# Mutating a minibinder against shikimate kinase

The target was shikimate kinase from Balneolaceae.

Target sequence: MNVNIKPIKQAVFLCGMMGSGKTTVGKELAKLLNVSFHDLDRLIEQRTGNSIPEIFKTEGEEAFRKIERETILDVTASLSGVIALGGGSLQNQHLTDHIKLNGWLVFIQTPIDDIAERLHRKDGRPMIAENSAEKSDLFDKISSLMEQRIPYYSQAHLTIKTGDLTPPKIAAVIVDKLAFYEQRHRS

Starting binder sequence: MEELLRELRELLKDEPKSLDEFIENIEELLEEAEANGAEFDEDDRMTLIFLVRAALKEMVKNKEISEEKAREIFRLFEAILEAYIEESEERQ

All structures and outcomes here were computed, so they are plausible predictions that no experiment has verified.

## 1. Positions 42, 68 and 71

For the variant with E to Q at binder position 42, E to I at position 68 and R to D at position 71, the predicted strength of binding shrank. Position 42 lay in the binder's third helix, the others in its fourth. Neither design could be placed reliably on the target, so no contacts could explain the decline. The starting design remained the parent, the best design so far and the basis of the next variant.

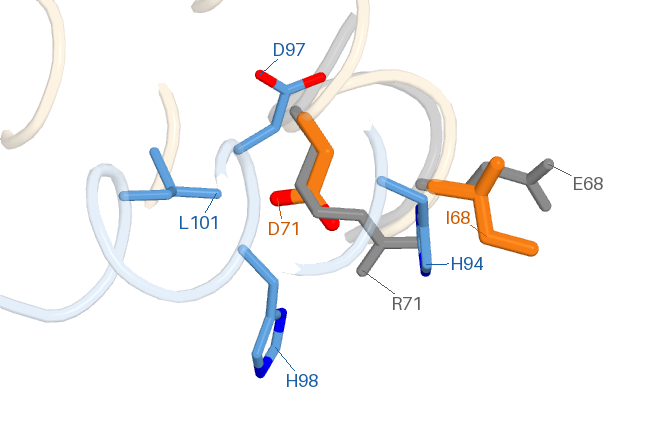
E to I at 68 and R to D at 71, with old side chains in gray, new ones in orange, and target H94, D97, H98 and L101 in blue. These views use one predicted model apiece and draw its polar contacts as dashes; the text counts only contacts that most of the models share.

## 2. Positions 67 and 71

Predicted affinity for the target after E to Y at position 67 and R to L at position 71: greatly improved. Unlike the parent, this variant had a well-defined pose. In the binder's fourth helix, Y67 hydrogen-bonded to target H98 and N102 and lay against H98 and L101. Binder L71 rested on target H94, D97 and L101.

Replacing long, charged side chains with an aromatic ring and a branched hydrocarbon probably suited the nonpolar surface around target L101. Neither mutation was tested alone, and both passed into the new parent.

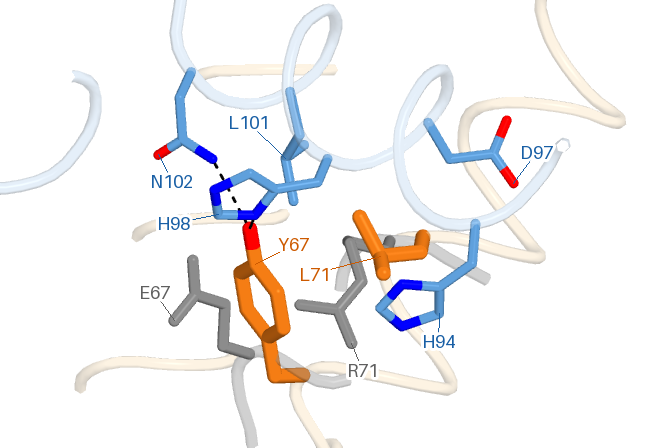
E to Y at 67 and R to L at 71, with target H94, D97, H98, L101 and N102.

## 3. Position 53

The computed consequence of Y replacing R at position 53 was much weaker binding. From the binder's third helix, R53 had hydrogen-bonded to target Q10 and the backbone of K100 and G103, while lying against L101 and W104. Tyrosine kept the bonds to Q10 and G103 but lost the K100 backbone bond and the W104 contact.

Arginine's flexible chain ends in several hydrogen-bond donors, an arrangement that a rigid phenol probably could not imitate. Some contacts formed elsewhere and others broke, and the mutation was discarded.

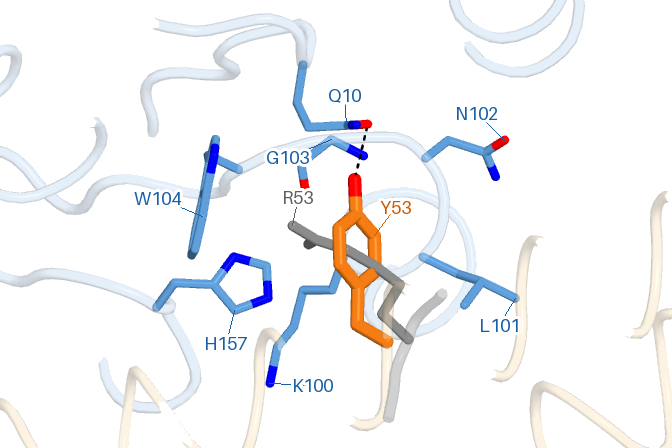
R to Y at 53, with target Q10, K100, L101, G103 and W104.

## 4. Position 53

With R to F at position 53, the predicted strength of binding fell. Binder F53 touched target Q10, L101, G103 and W104, but its ring could make none of arginine's hydrogen bonds. The decline was smaller than with tyrosine, so hydrogen bonding alone could not account for the order. Arginine's combination of reach, shape and polarity seemed to matter, and the parent kept R53.

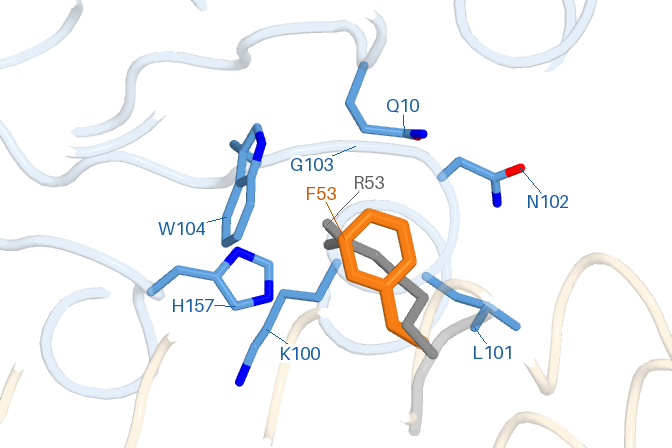
R to F at 53, with target Q10, K100, L101, G103 and W104.

## 5. Position 46

Modelled affinity after M to N at position 46: improved. In the binder's third helix, M46 had nestled against target W104, H157 and Y181. Asparagine kept those neighbors and added hydrogen bonds to Y181 and the H157 backbone, suggesting that this aromatic site held polar groups that methionine had left unsatisfied.

Nearby, binder D43 and D44 formed salt bridges with target K177 and R184, respectively, and binder T47 hydrogen-bonded to R184. Those salt bridges had also appeared in both position 53 variants, so they did not guarantee a gain. N46 was carried forward.

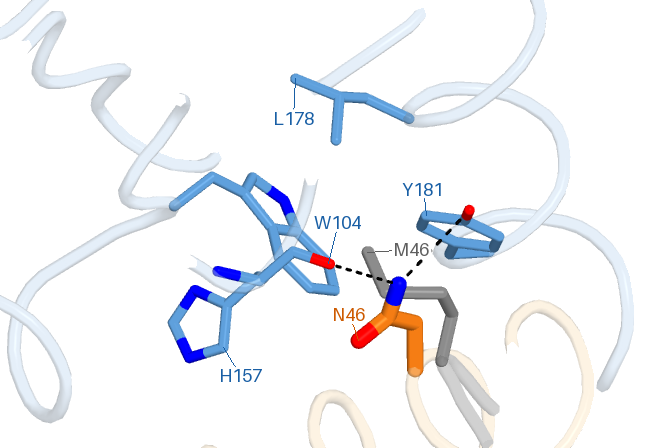
M to N at 46, with target W104, H157 and Y181.

## 6. Positions 5, 54 and 74

Together, L to I at position 5, A to M at position 54 and F to N at position 74 were computed to strengthen binding. In the binder's third helix, M54 reached target Q10, where alanine had made no lasting contact. In the fourth, F74 had touched target K100 and L101, whereas the smaller N74 touched only L101. I5, in the first helix, just grazed target H185.

Binder K57 also lost its hydrogen bond to target N102. Methionine's reach may have helped, but the mutations could not be separated, and all three entered the parent.

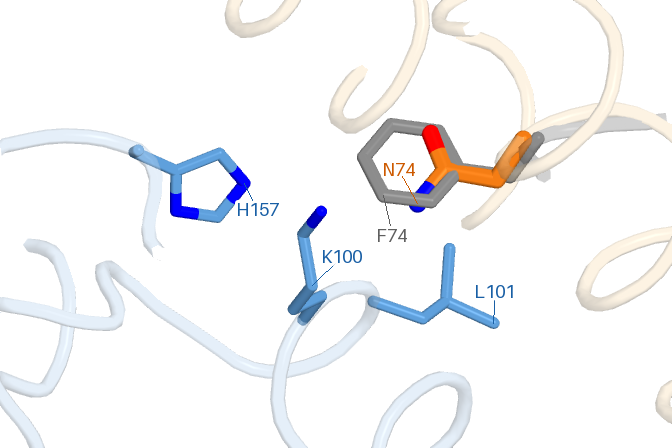
F to N at 74, with target K100, L101 and H157.

## 7. Positions 45 and 50

For the variant with R to K at position 45 and F to H at position 50, the predicted strength of binding held about steady. Both sat in the binder's third helix. Lysine lost R45's hydrogen bond to the backbone of target H157, while histidine, another flat ring, kept F50's contacts with target Q10, W104 and E182.

Binder N46 also left target W104, and binder R53 lost its bond to target Q10. These losses appeared tolerable, but the parent was not replaced.

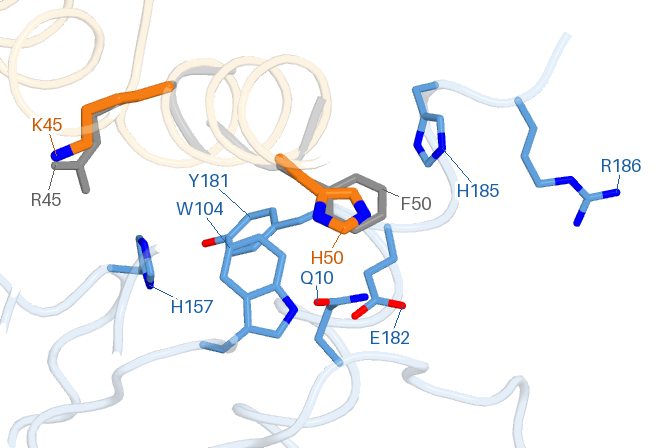
R to K at 45 and F to H at 50, with target Q10, W104, H157 and E182.

## 8. Positions 22 and 50

Expected affinity after F to Y at position 22 and F to H at position 50: essentially unchanged. Position 22, in the binder's second helix, did not engage the target with either residue. Binder H50 again met target Q10, W104 and E182, and binder N46 and R53 lost the same contacts as before. The repetition suggested that histidine caused those shifts at little cost. Neither mutation was kept.

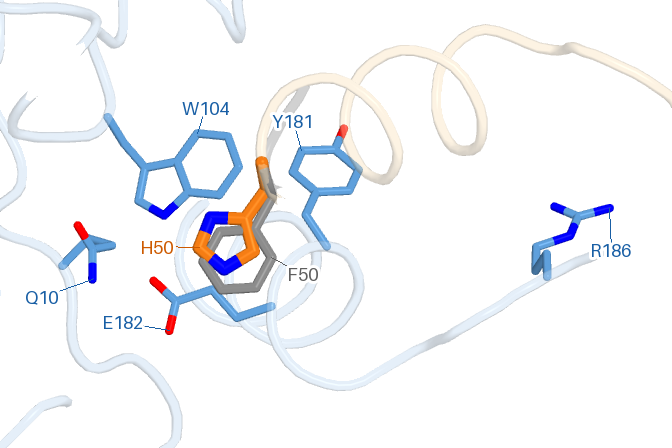
F to H at 50, with target Q10, W104 and E182.

## 9. Positions 2, 14 and 82

Changing E to D at position 2, D to A at position 14 and E to K at position 82 was predicted to preserve binding. None of the original residues had a persistent target contact. Binder D2, in the first helix, now brushed target H185, and binder K82, in the fourth, brushed target S154 and A156. A14 stayed clear in a binder loop. These positions were probably too peripheral to matter, and the parent stood.

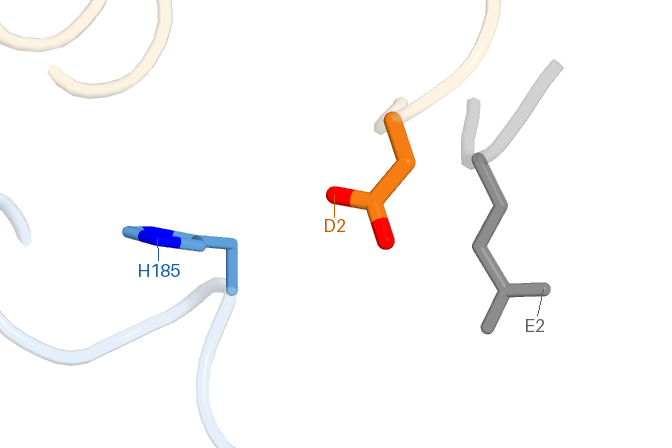
E to D at 2, with target H185 and the old binder laid onto the new pose.

## 10. Positions 46 and 78

For the variant with N to E at position 46 and E to I at position 78, the computed strength of binding shrank. Binder E46 still touched target H157 and Y181 but lost asparagine's hydrogen bonds and its W104 contact. A charged carboxylate lacks the amide's donor group, which may have made it a poor partner for the target backbone.

In the binder's fourth helix, I78 reduced a salt bridge with target K100 to a glancing contact. Binder R45 and R53 also lost bonds to target H157 and Q10, respectively. Either mutation could have contributed, and both were dropped.

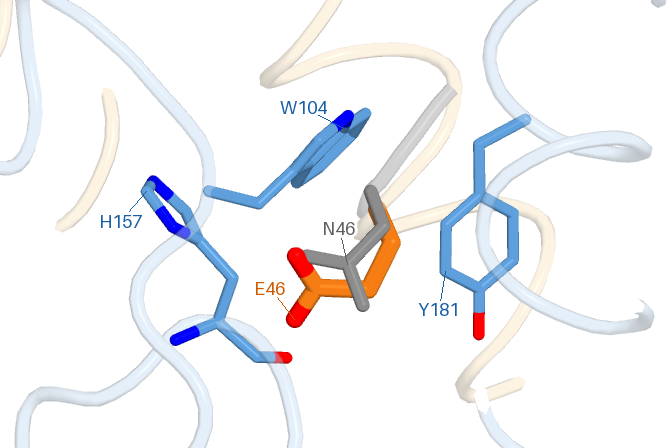
N to E at 46, with target W104, H157 and Y181.

## 11. Position 78

Predicted affinity after E to F at position 78: about the same. The salt bridge to target K100 disappeared, and the ring settled against target Q155 and H157 instead. Binder K57 regained its bond to target N102, while binder D43 left target F180.

The salt bridge was therefore replaceable. This pointed toward E46 as the cause of the previous decline, although phenylalanine may have compensated in a way isoleucine could not. The parent kept E78.

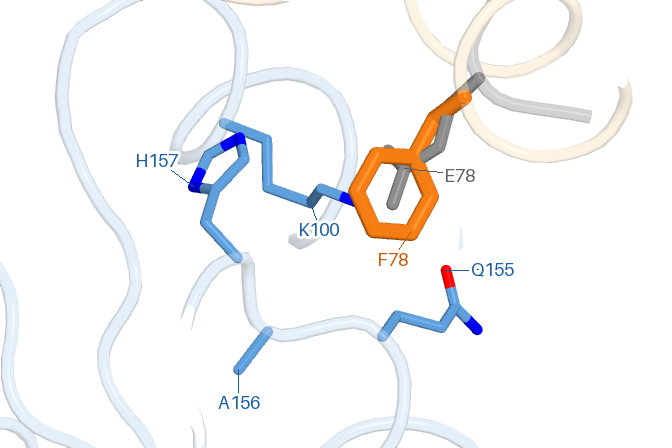
E to F at 78, with target K100, Q155 and H157.

## 12. Position 75

The modelled consequence of changing R to H at position 75 was preserved binding. From the binder's fourth helix, arginine had leaned on target Q93 and D97. Histidine did likewise and added a hydrogen bond to D97. A bond between polar surface groups often just replaces bonds to water, which may explain the lack of gain. R75 stayed.

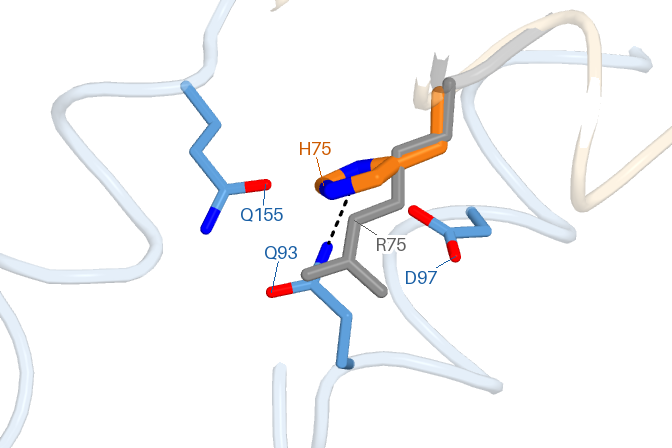
R to H at 75, with target Q93 and D97.

## 13. Positions 1, 46 and 57

With M to Q at position 1, N to W at position 46 and K to L at position 57, the expected strength of binding declined. Binder W46 contacted target W104, H157 and L158 but gave up the hydrogen bonds to Y181 and the H157 backbone. Binder I49 gained contact with target W104, while binder D43 lost its salt bridge to target K177.

In the binder's third helix, L57 kept lysine's contact with target L101, and the N-terminal change removed only a faint touch on target R184. The bulky tryptophan was thus the likeliest cause, though it was not isolated. The variant was set aside.

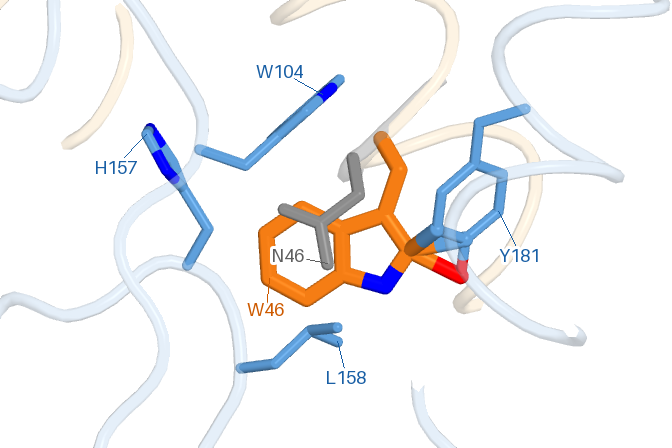
N to W at 46, with target W104, H157, L158 and Y181.

## 14. Positions 46, 47 and 69

Computed affinity after N to Q at position 46, T to V at position 47 and K to R at position 69: roughly unchanged. Binder Q46 kept the hydrogen bond to the target H157 backbone, despite losing the Y181 bond and the W104 contact. Binder V47 touched target Y181 instead of R184, binder R45 lost its bond to target H157, and position 69 stayed off the interface.

Methionine, glutamate and tryptophan at position 46 had all lacked the backbone bond, so a neutral amide able to make it seemed the useful feature. The parent was retained.

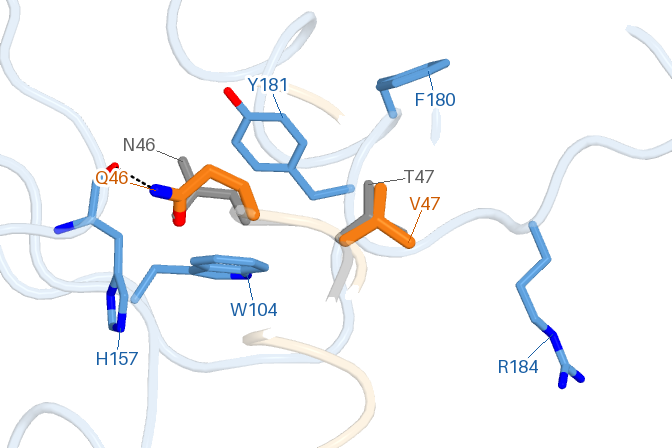
N to Q at 46 and T to V at 47, with target W104, H157, Y181 and R184.

## 15. Position 44

Changing D to E at position 44 was predicted to leave binding much as it was. The longer acid, in the binder's third helix, kept the salt bridge to target R184, whose flexible side chain could probably accommodate either length. Binder E42 gained a salt bridge to target K177, while binder N46 loosened its fit against target W104 and H157. D44 remained in the parent.

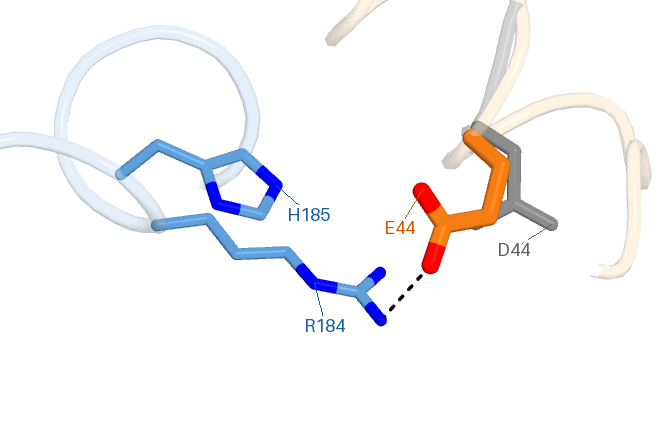
D to E at 44, with target R184 and H185.

## 16. Positions 50 and 71

For the variant with F to S at position 50 and L to I at position 71, the modelled strength of binding persisted. Binder S50 left target Q10 and E182, still touched W104 and hydrogen-bonded to H185, so a ring appeared unnecessary there. Binder I71 stayed on target D97 and L101, exchanging H94 for H98.

Binder K57 gained a hydrogen bond to target Q10, while binder R53 and E68 lost theirs to target K100 and H94, respectively. The changes may have offset one another, and neither mutation was adopted.

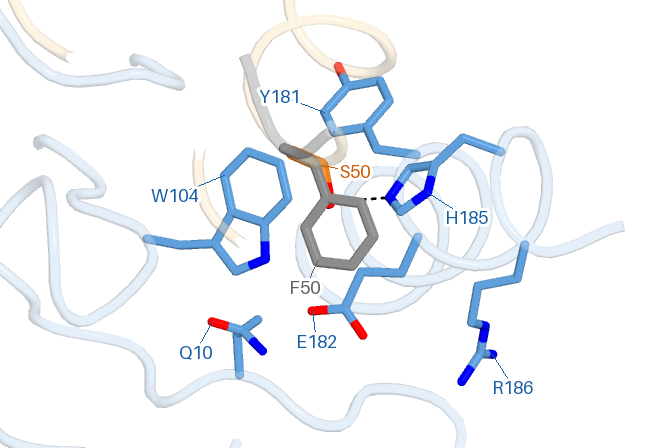
F to S at 50, with target Q10, W104, E182 and H185.

## 17. Positions 42, 68 and 71

Predicted affinity after E to Y at position 42, E to V at position 68 and L to Y at position 71: sharply reduced. Binder Y42 hydrogen-bonded to the target H157 backbone, where glutamate had only skimmed the surface, and binder R45 lost its own bond there. Binder V68 could not keep the bond to target H94, and binder R53 lost its bond to target K100. Binder Y71 met the same target residues as leucine: H94, D97 and L101.

Each lost bond had also gone missing in a variant that held steady, so the contacts did not explain so large a fall. Crowding by the tyrosines was one possibility. The parent stood.

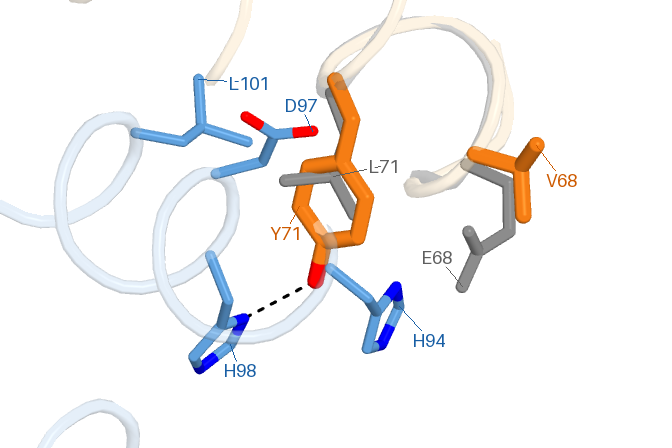
E to V at 68 and L to Y at 71, with target H94, D97, H98 and L101.

## 18. Positions 2, 45 and 57

The computed consequence of changing E to D at position 2, R to H at position 45 and K to P at position 57 was greatly weakened binding. Binder D2 only grazed target S187, binder H45 lost the bond to the target H157 backbone, and binder P57 lost contact with target L101. Binder N46 also fitted less closely against target W104 and H157.

D2 and the loss of R45's bond had been tolerated earlier, leaving proline the leading suspect. Lacking a backbone NH, it may have distorted the helix carrying binder N46 and R53. None of these mutations was kept.

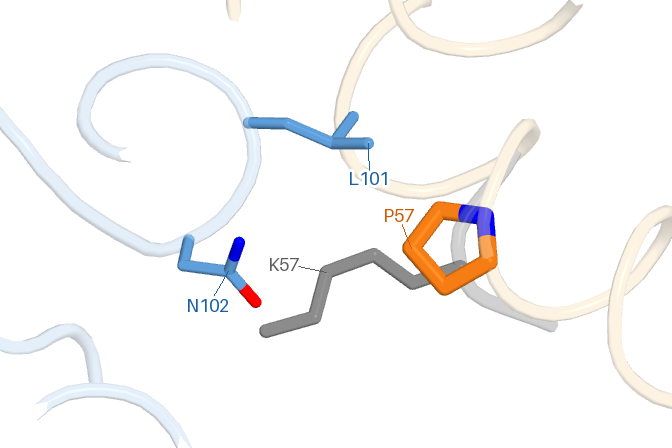
K to P at 57, with target L101 and N102.

## The best design and what the target favors

The best design was variant 6, which carried I5, N46, M54, Y67, L71 and N74. It had a confidently modelled interface and was predicted to bind far better than the start.

Final binder sequence: MEELIRELRELLKDEPKSLDEFIENIEELLEEAEANGAEFDEDDRNTLIFLVRMALKEMVKNKEISYEKALEINRLFEAILEAYIEESEERQ

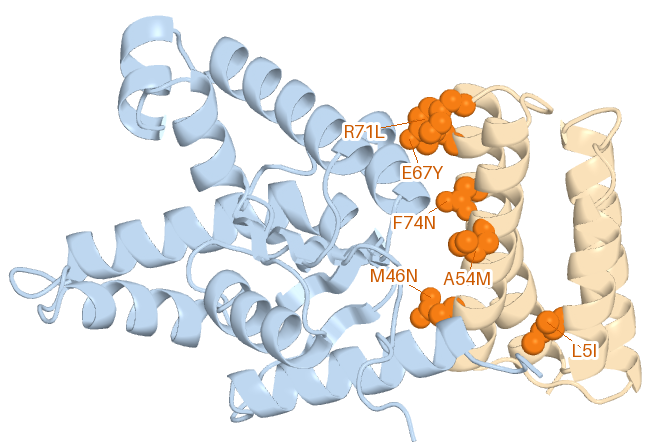
The whole final complex, with the target in pale blue, the binder in pale orange and side chains that differ from the start as orange spheres.

The predictions favored a binder that engaged the target through its third and fourth helices. Against the target helix bearing H94, D97, H98 and L101, they favored tyrosine at binder position 67 paired with a medium-sized aliphatic residue at 71. Binder position 53 was best served by arginine, reaching target Q10 and the backbone of K100 and G103. Binder position 46 called for a neutral amide able to hydrogen-bond to the target H157 backbone.

Acids at binder positions 43 and 44 complemented target K177 and R184, and M54 and N74 belonged to a favorable combination. Binder positions 50, 75 and 78 accepted varied side chains without a predicted gain.

The clearest thing to avoid was phenylalanine or tyrosine at binder position 53. Less certainly, because they came with other mutations, the predictions disfavored glutamate or tryptophan at 46, proline at 57, and the combination of Y42, V68 and Y71.